Target: 7-carboxy-7-deazaguanine synthase from Bacteroidota.

Target sequence: MESFLSIQGEGGHQGKTAHFIRLAGCDVGCPWCDVPESWEALDHETRTILDLSKEVQESPAPFVVVTGGEPAMHNLTQLTEVIHEHKRNSHIETSGAYPLSGRWDWICVSPKRFKKPLDSVLQQAHEIKVVIAHRNDLRWALKFTDTGNASTRYFLQPEWSVVDEVMPQILSFMNEHPKWELSLQIHKYIGLP

Starting minibinder: SLLRAAIDEHERVMARAYNEFLAERAARGGVVTPADRIMEDLFDPAQEVLDEMHRELDRRQQQ

A model of the two together, with the target as the first chain:
Amino acid sequence: MESFLSIQGEGGHQGKTAHFIRLAGCDVGCPWCDVPESWEALDHETRTILDLSKEVQESPAPFVVVTGGEPAMHNLTQLTEVIHEHKRNSHIETSGAYPLSGRWDWICVSPKRFKKPLDSVLQQAHEIKVVIAHRNDLRWALKFTDTGNASTRYFLQPEWSVVDEVMPQILSFMNEHPKWELSLQIHKYIGLP
Amino acid sequence: SLLRAAIDEHERVMARAYNEFLAERAARGGVVTPADRIMEDLFDPAQEVLDEMHRELDRRQQQ
């Protein structure tokens, strides 16, 4: 588990100061995970809700982003209560493959290939953000169109190692499907974690 | 259920294969090879198999 101040570099809140809480544990093992040691839950389970409460209270960020591995594998009810007690908004970044616990002001669902997100989680999403690692991912992303609610935003994000390869295809797709917005990982362009 | 177990196994196998493919490409600095393009075309049929298994599970749960 990690807890740190940074910039939300992705999606609808990109460019904003956020306090990140990265929880351990992920059954997907995504190679794009920024914190591979998060897959070793034992090393990161020692923090208490009290420690996290203090860090949120002391953080200048207006919102907290809960991410992980797969944060939805945890019971997040108490953590979201603590975030709201300190008058911060609660954001989650999840694959959508597990039911959500807790109360969230912003839900980002990033579907993973071969781990189907739950319809109930997609319907709650404030944004559905699909990472594009090759041209066929665009055809797959199209399947998520209108799977959210009436307010859900839809983002395509080039996978960092292949931005130059996929960007022309993403832009062409967006011309045909203007509901989909572009998400860049701006924190990587400016050298932040 | 036997169907749920089959879904879980299919997800595990294909997710690993996909993530290994992406990791190997990233290790080459994102360079896309002709072999990569062949592999890219194989993942969509594999996804459709999984999607059909999920539709069948949904049908059974509506009974």

All structures and binding effects described here are computed predictions that only experiments could confirm.

## Mutant 1: position 37

Changing binder Arg37 to Asp, in helix 2, is expected to enhance affinity. The arginine pairs with target Glu165 but sits near the positive charge of target Arg135. Aspartate instead forms a salt bridge with Arg135 and a hydrogen bond to target His134. Turning repulsion into attraction probably outweighs the contacts that binder Tyr18 loses with target His134 and Asp137. This mutant becomes the current lead.

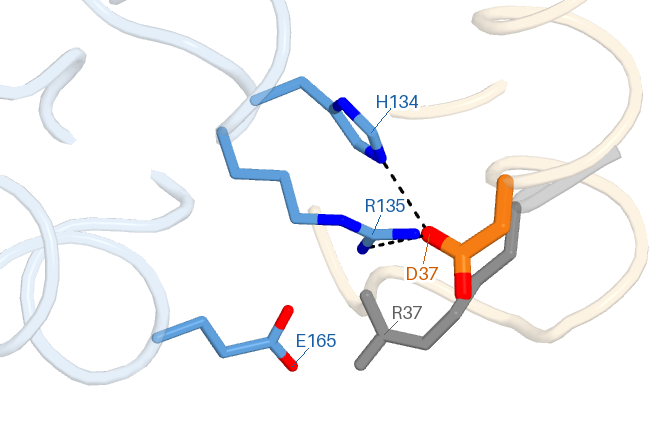
Binder Arg37 to Asp, with the old side chain gray, the new one orange, and target His134, Arg135 and Glu165 blue. Dashes in these pictures mark polar contacts in a single prediction; the text counts only contacts that most of the models share.

## Mutant 2: positions 25 and 58

Together, binder Arg25 to Gln in helix 1 and Asp58 to Leu in helix 2 are disfavored by the calculation. Arg25 donates a hydrogen bond to the backbone of target Ala133, whereas glutamine only grazes target Ala133 and Val162. Neither residue at 58 engages the target consistently, so the lost bond is the likelier cause, though it is not isolated.

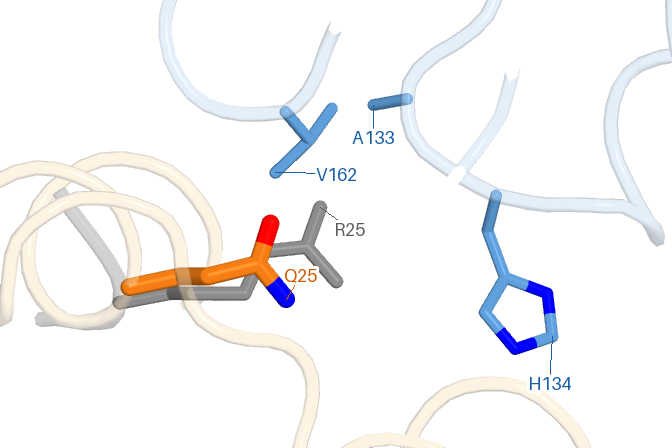
Binder Arg25 to Gln beside target Ala133, His134 and Val162.

## Mutant 3: position 41

Binder Asp41 to Leu, in helix 2, is expected to reduce affinity sharply. Aspartate accepts a hydrogen bond from target Asn136. The leucine side chain cannot, and hardly meets that residue, which suggests that this spot needs a polar partner.

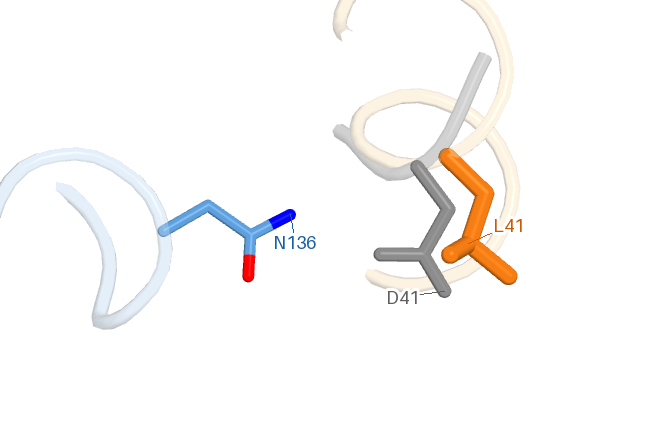
Binder Asp41 to Leu next to target Asn136.

## Mutant 4: position 41

Binder Asp41 to Gln is strongly disfavored by the calculation. Although polar, glutamine also loses the hydrogen bond to target Asn136 and keeps only a faint contact. Polarity alone seems insufficient: aspartate's shorter reach, its charge, or both may matter.

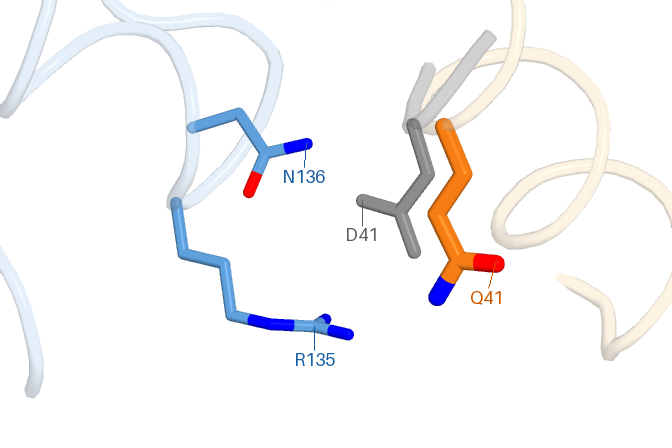
Binder Asp41 to Gln with target Arg135 and Asn136.

## Mutant 5: position 50

Binder Leu50 to Tyr, in helix 2, is favored by the calculation. Leucine rests against target Phe114. Tyrosine keeps that contact, extends to target Lys115 and Lys116, and hydrogen-bonds to the Lys116 backbone, so its larger, hydroxyl-tipped ring appears to suit this loop. Elsewhere, binder Asn19 bonds to the backbone of target Val28, and binder Asn19 and Leu22 meet target Pro31. Tyr50 joins Asp37 in the current lead.

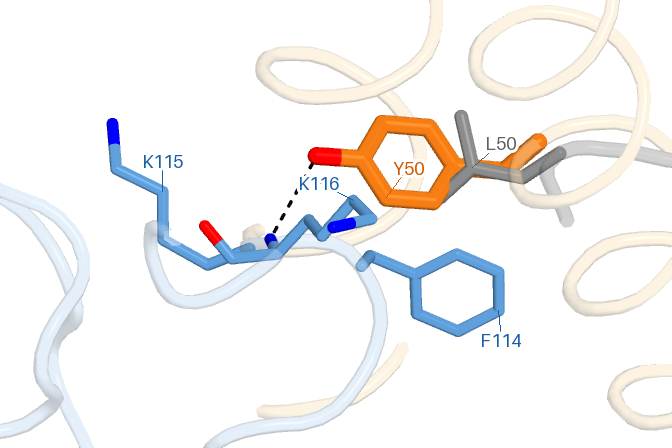
Binder Leu50 to Tyr alongside target Phe114, Lys115 and Lys116.

## Mutant 6: position 44

With binder Asp44 to Ala, in helix 2, predicted affinity is essentially unchanged. Aspartate forms salt bridges with target Arg113 and Arg139 and a hydrogen bond to target Asn136, while alanine merely brushes Asn136. The contacts do not explain why this loss costs so little. The current lead keeps Asp44.

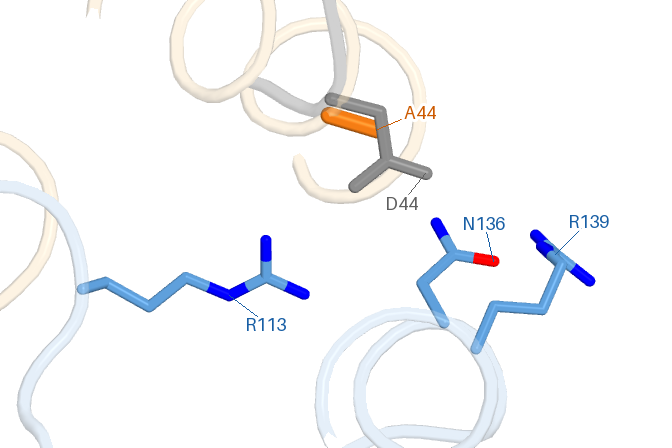
Binder Asp44 to Ala near target Arg113, Asn136 and Arg139.

## Mutant 7: position 47

Binder Gln47 to Glu, in helix 2, is neither favored nor disfavored by the calculation. Both side chains lie against target Arg113, Phe114 and Trp140 and bond to the Phe114 backbone. Glutamate adds a salt bridge to Arg113 and a hydrogen bond to Trp140, perhaps offset by the cost of stripping water from a charge. Gln47 stays.

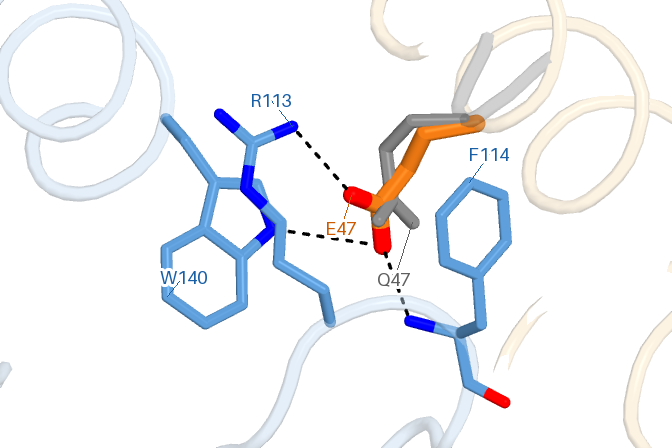
Binder Gln47 to Glu among target Arg113, Phe114 and Trp140.

## Mutant 8: positions 47 and 54

Combining binder Gln47 to Trp with His54 to Glu, both in helix 2, is expected to reduce affinity greatly. Tryptophan touches target Phe114, Trp140 and Lys143 but gives up the Phe114 backbone bond and the contact with target Arg113. Position 54 remains against target Lys116, while binder Asp51 switches its salt bridge from Lys143 to Lys116. Either edit could be responsible, and neither is kept.

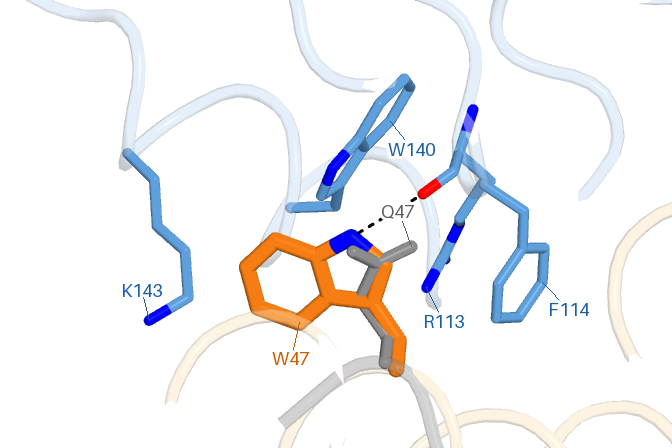
Binder Gln47 to Trp with target Arg113, Phe114, Trp140 and Lys143.

## Mutant 9: positions 18 and 47

Binder Tyr18 to Lys in helix 1, paired with Gln47 to Tyr, is heavily disfavored by the calculation. Tyr18 leans on target Arg113 and Phe114, whereas lysine finds no lasting partner. Tyr47 still meets those residues but loses target Trp140 and the Phe114 backbone bond. Binder His10, Glu11 and Ala15 gain contact with Phe114 as binder Phe43 loses it, apparently without making up for the combined losses.

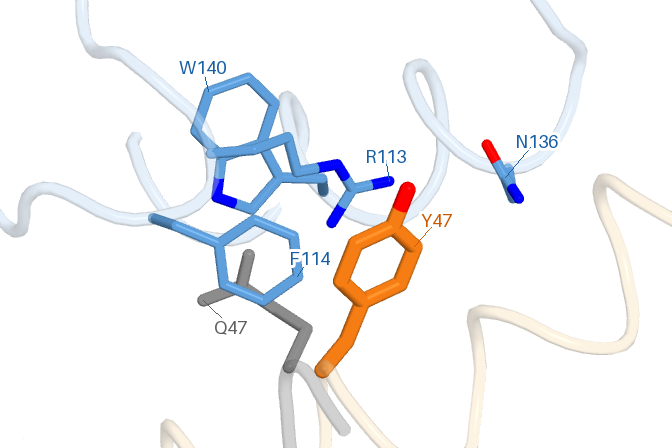
Binder Gln47 to Tyr near target Arg113, Phe114, Asn136 and Trp140.

## Mutant 10: position 11

Binder Glu11 to Lys, a charge reversal in helix 1, is expected to reduce affinity. Glutamate forms a salt bridge with target Lys115. Lysine still lies along Lys115 and also reaches target Phe114, but it brings like charges together, which plausibly accounts for the decline.

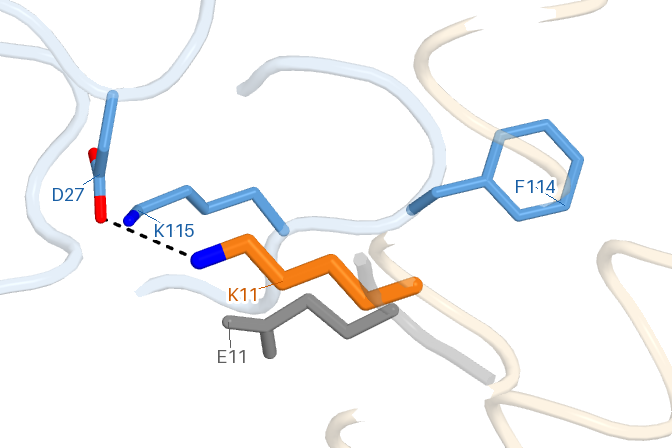
Binder Glu11 to Lys beside target Asp27, Phe114 and Lys115.

## Mutant 11: positions 25 and 47

The binder edits Arg25 to Met and Gln47 to Arg are together strongly disfavored by the calculation. In the current lead, these positions bond to the backbone of target Ala133 and Phe114, respectively. The mutant cannot be placed reliably on the target, so its contacts are unknown and neither edit can be singled out.

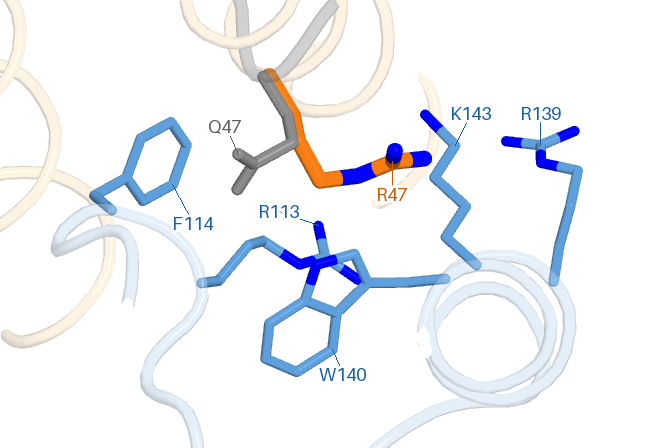
Binder Gln47 to Arg with target Arg113, Phe114, Arg139, Trp140 and Lys143.

## Mutant 12: positions 10 and 44

Binder His10 to Phe in helix 1, together with Asp44 to Glu, is expected to enhance affinity. Histidine only skims target Phe114, while phenylalanine settles against it. Glu44 keeps the salt bridge to target Arg113 and still touches target Asn136, but loses the Asn136 hydrogen bond and the bridge to target Arg139, and approaches the like charge of target Asp137. The aromatic contact may help, though neither edit is tested alone. Both enter the current lead.

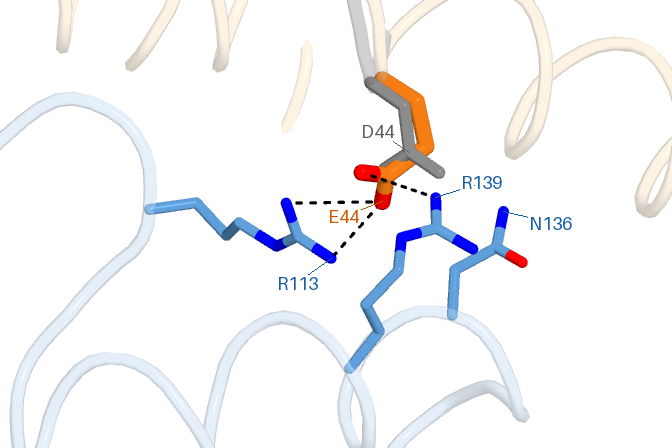
Binder Asp44 to Glu alongside target Arg113, Asn136 and Arg139.

## Mutant 13: positions 11 and 48

Pairing binder Glu11 to Tyr with Glu48 to Asp is disfavored by the calculation. Tyrosine trades the salt bridge with target Lys115 for contact with target Phe114, which binder Phe10 no longer reaches. In helix 2, Glu48 scarcely meets target Lys143, whereas Asp48 forms salt bridges with it and with target Arg139. Those gains seem too small to cover the losses in helix 1.

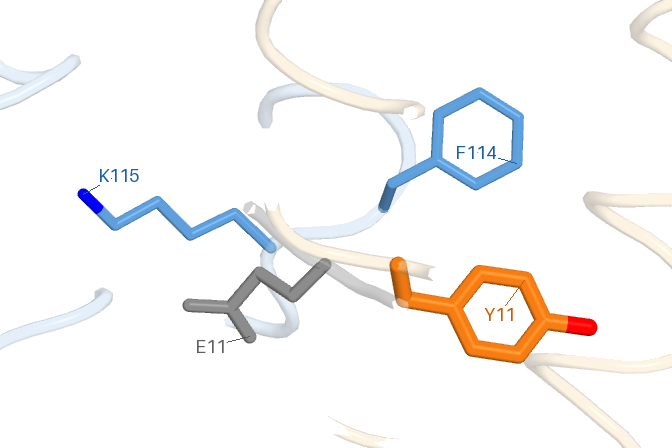
Binder Glu11 to Tyr next to target Phe114 and Lys115.

## Mutant 14: position 11

Binder Glu11 to Met is expected to reduce affinity by a wide margin. Methionine lies against target Phe114, abandoning both the salt bridge and the side-chain contact with target Lys115. More hydrophobic contact at Phe114 appears to be a poor substitute for engaging that lysine.

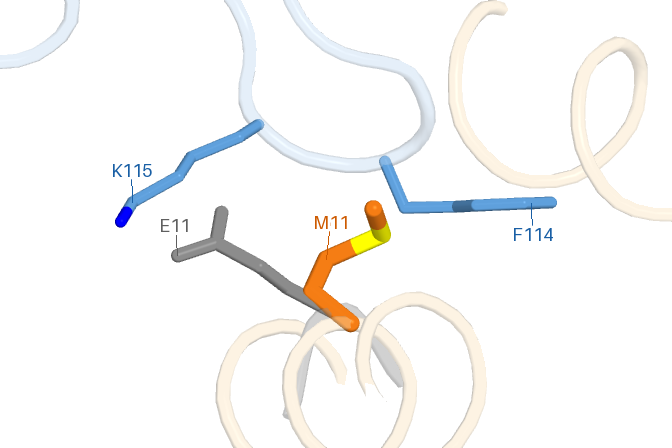
Binder Glu11 to Met with target Phe114 and Lys115.

## Mutant 15: position 40

Binder Glu40 to Leu, in helix 2, is disfavored by the calculation. Leucine preserves the contact with target His134 and removes a negative charge near target Asp137, while binder Asp41 gains a salt bridge to target Arg135. These changes look helpful, so the contacts leave the outcome unexplained.

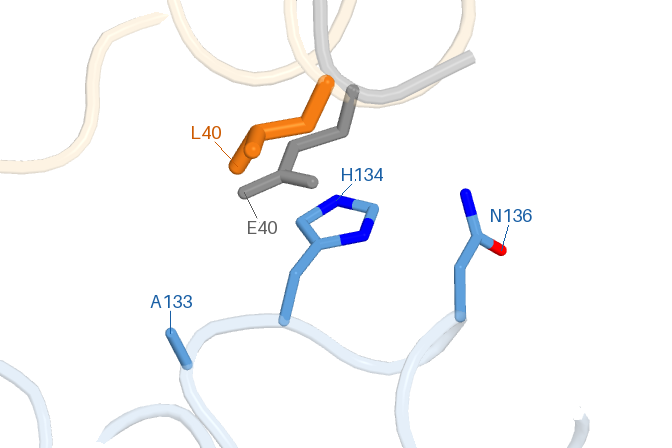
Binder Glu40 to Leu near target Ala133, His134 and Asn136.

## Mutant 16: positions 11 and 46

Binder Glu11 to Asn, combined with Ala46 to Ser in helix 2, is expected to reduce affinity sharply. The shorter, neutral asparagine loses target Lys115 and only glances off target Phe114. Serine retains alanine's contact with Phe114, but binder Phe10 loses its own. A new hydrogen bond from binder Tyr50 to the Lys115 backbone does not seem to compensate. The result fits the other Glu11 edits, although serine may contribute.

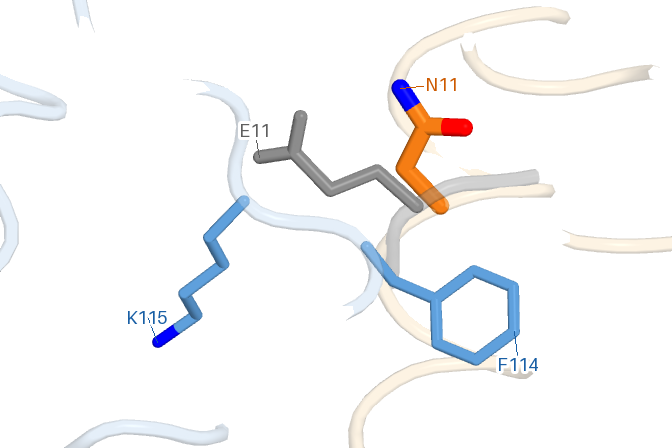
Binder Glu11 to Asn beside target Phe114 and Lys115.

## Mutant 17: position 25

Changing binder Arg25 to Glu is disfavored by the calculation. Glutamate loses the bond to the backbone of target Ala133 and rests on target His134. Binder Asp37 lets go of target His134 and Arg135, which binder Met39 and Asp36 respectively take up, and binder Val32 leaves target Glu165. Arg25 may therefore help position this end of the binder.

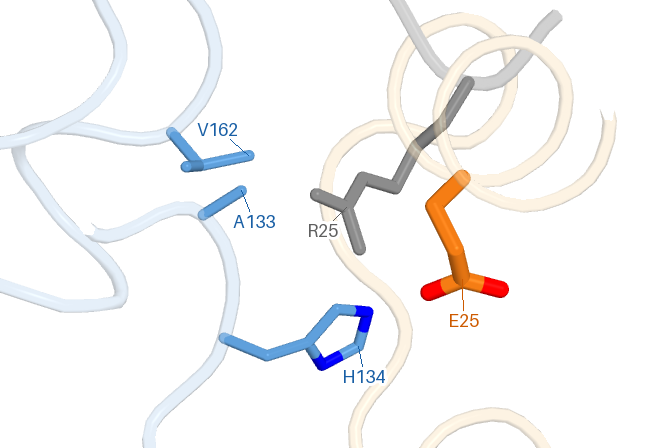
Binder Arg25 to Glu with target Ala133, His134 and Val162.

## Mutant 18: position 11

Binder Glu11 to Leu is expected to reduce affinity greatly. Leucine cannot form the salt bridge with target Lys115 and makes only marginal contact with target Phe114, which binder Phe10 also loses. A nonpolar side chain again seems unable to replace the charge pair.

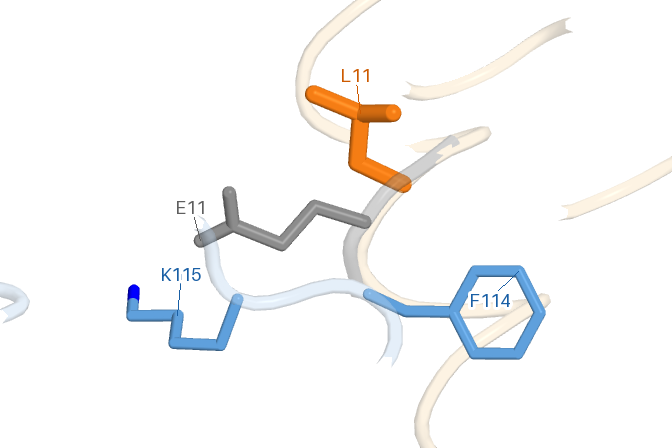
Binder Glu11 to Leu alongside target Phe114 and Lys115.

## Final design

The best design overall is mutant 12, which carries the binder edits His10 to Phe, Arg37 to Asp, Asp44 to Glu and Leu50 to Tyr. The calculation strongly favors it over the start, and its interface is predicted with confidence.

Final minibinder: SLLRAAIDEFERVMARAYNEFLAERAARGGVVTPADDIMEDLFEPAQEVYDEMHRELDRRQQQ

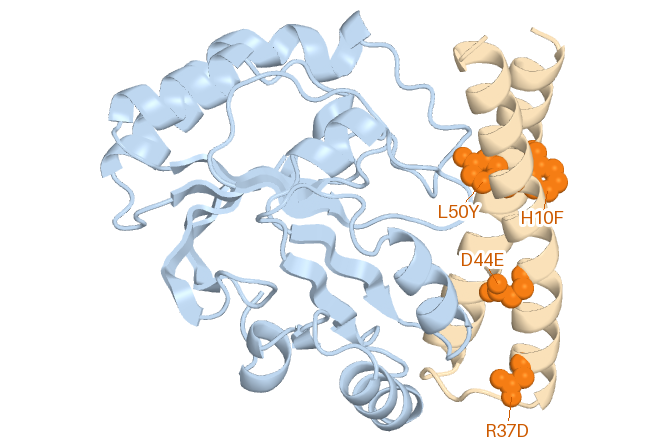
The final complex, with the target pale blue, the binder pale orange, and side chains that differ from the start as orange spheres.

## What this target wants from a binder

The predictions favor a largely aromatic and hydrophobic surface around target Phe114, supplied by binder Phe10, Met14, Tyr18, Phe43, Ala46 and Tyr50. Tyrosine at 50 has the clearest support, extending along the target loop and bonding to its backbone. Phe10 is supported only in combination with Glu44.

Around that surface, they favor well-placed acids on the binder: Glu11 facing target Lys115, Asp37 facing target His134 and Arg135, and Asp41 facing target Asn136. They also favor keeping binder Arg25 and either glutamine or glutamate at 47, all of which bond to the target backbone. Binder position 44 appears more tolerant, since alanine there leaves predicted affinity about the same.

On the binder, the predictions argue against arginine at 37, neutral or positive replacements at 11, leucine or glutamine at 41, glutamate at 25 and leucine at 40. Bulky residues at 47 are suspect too, though each is tested alongside another edit. Extra salt bridges alone do not reliably raise predicted affinity: the calculation favors covering the target's Phe114 loop while preserving the specific polar contacts around it.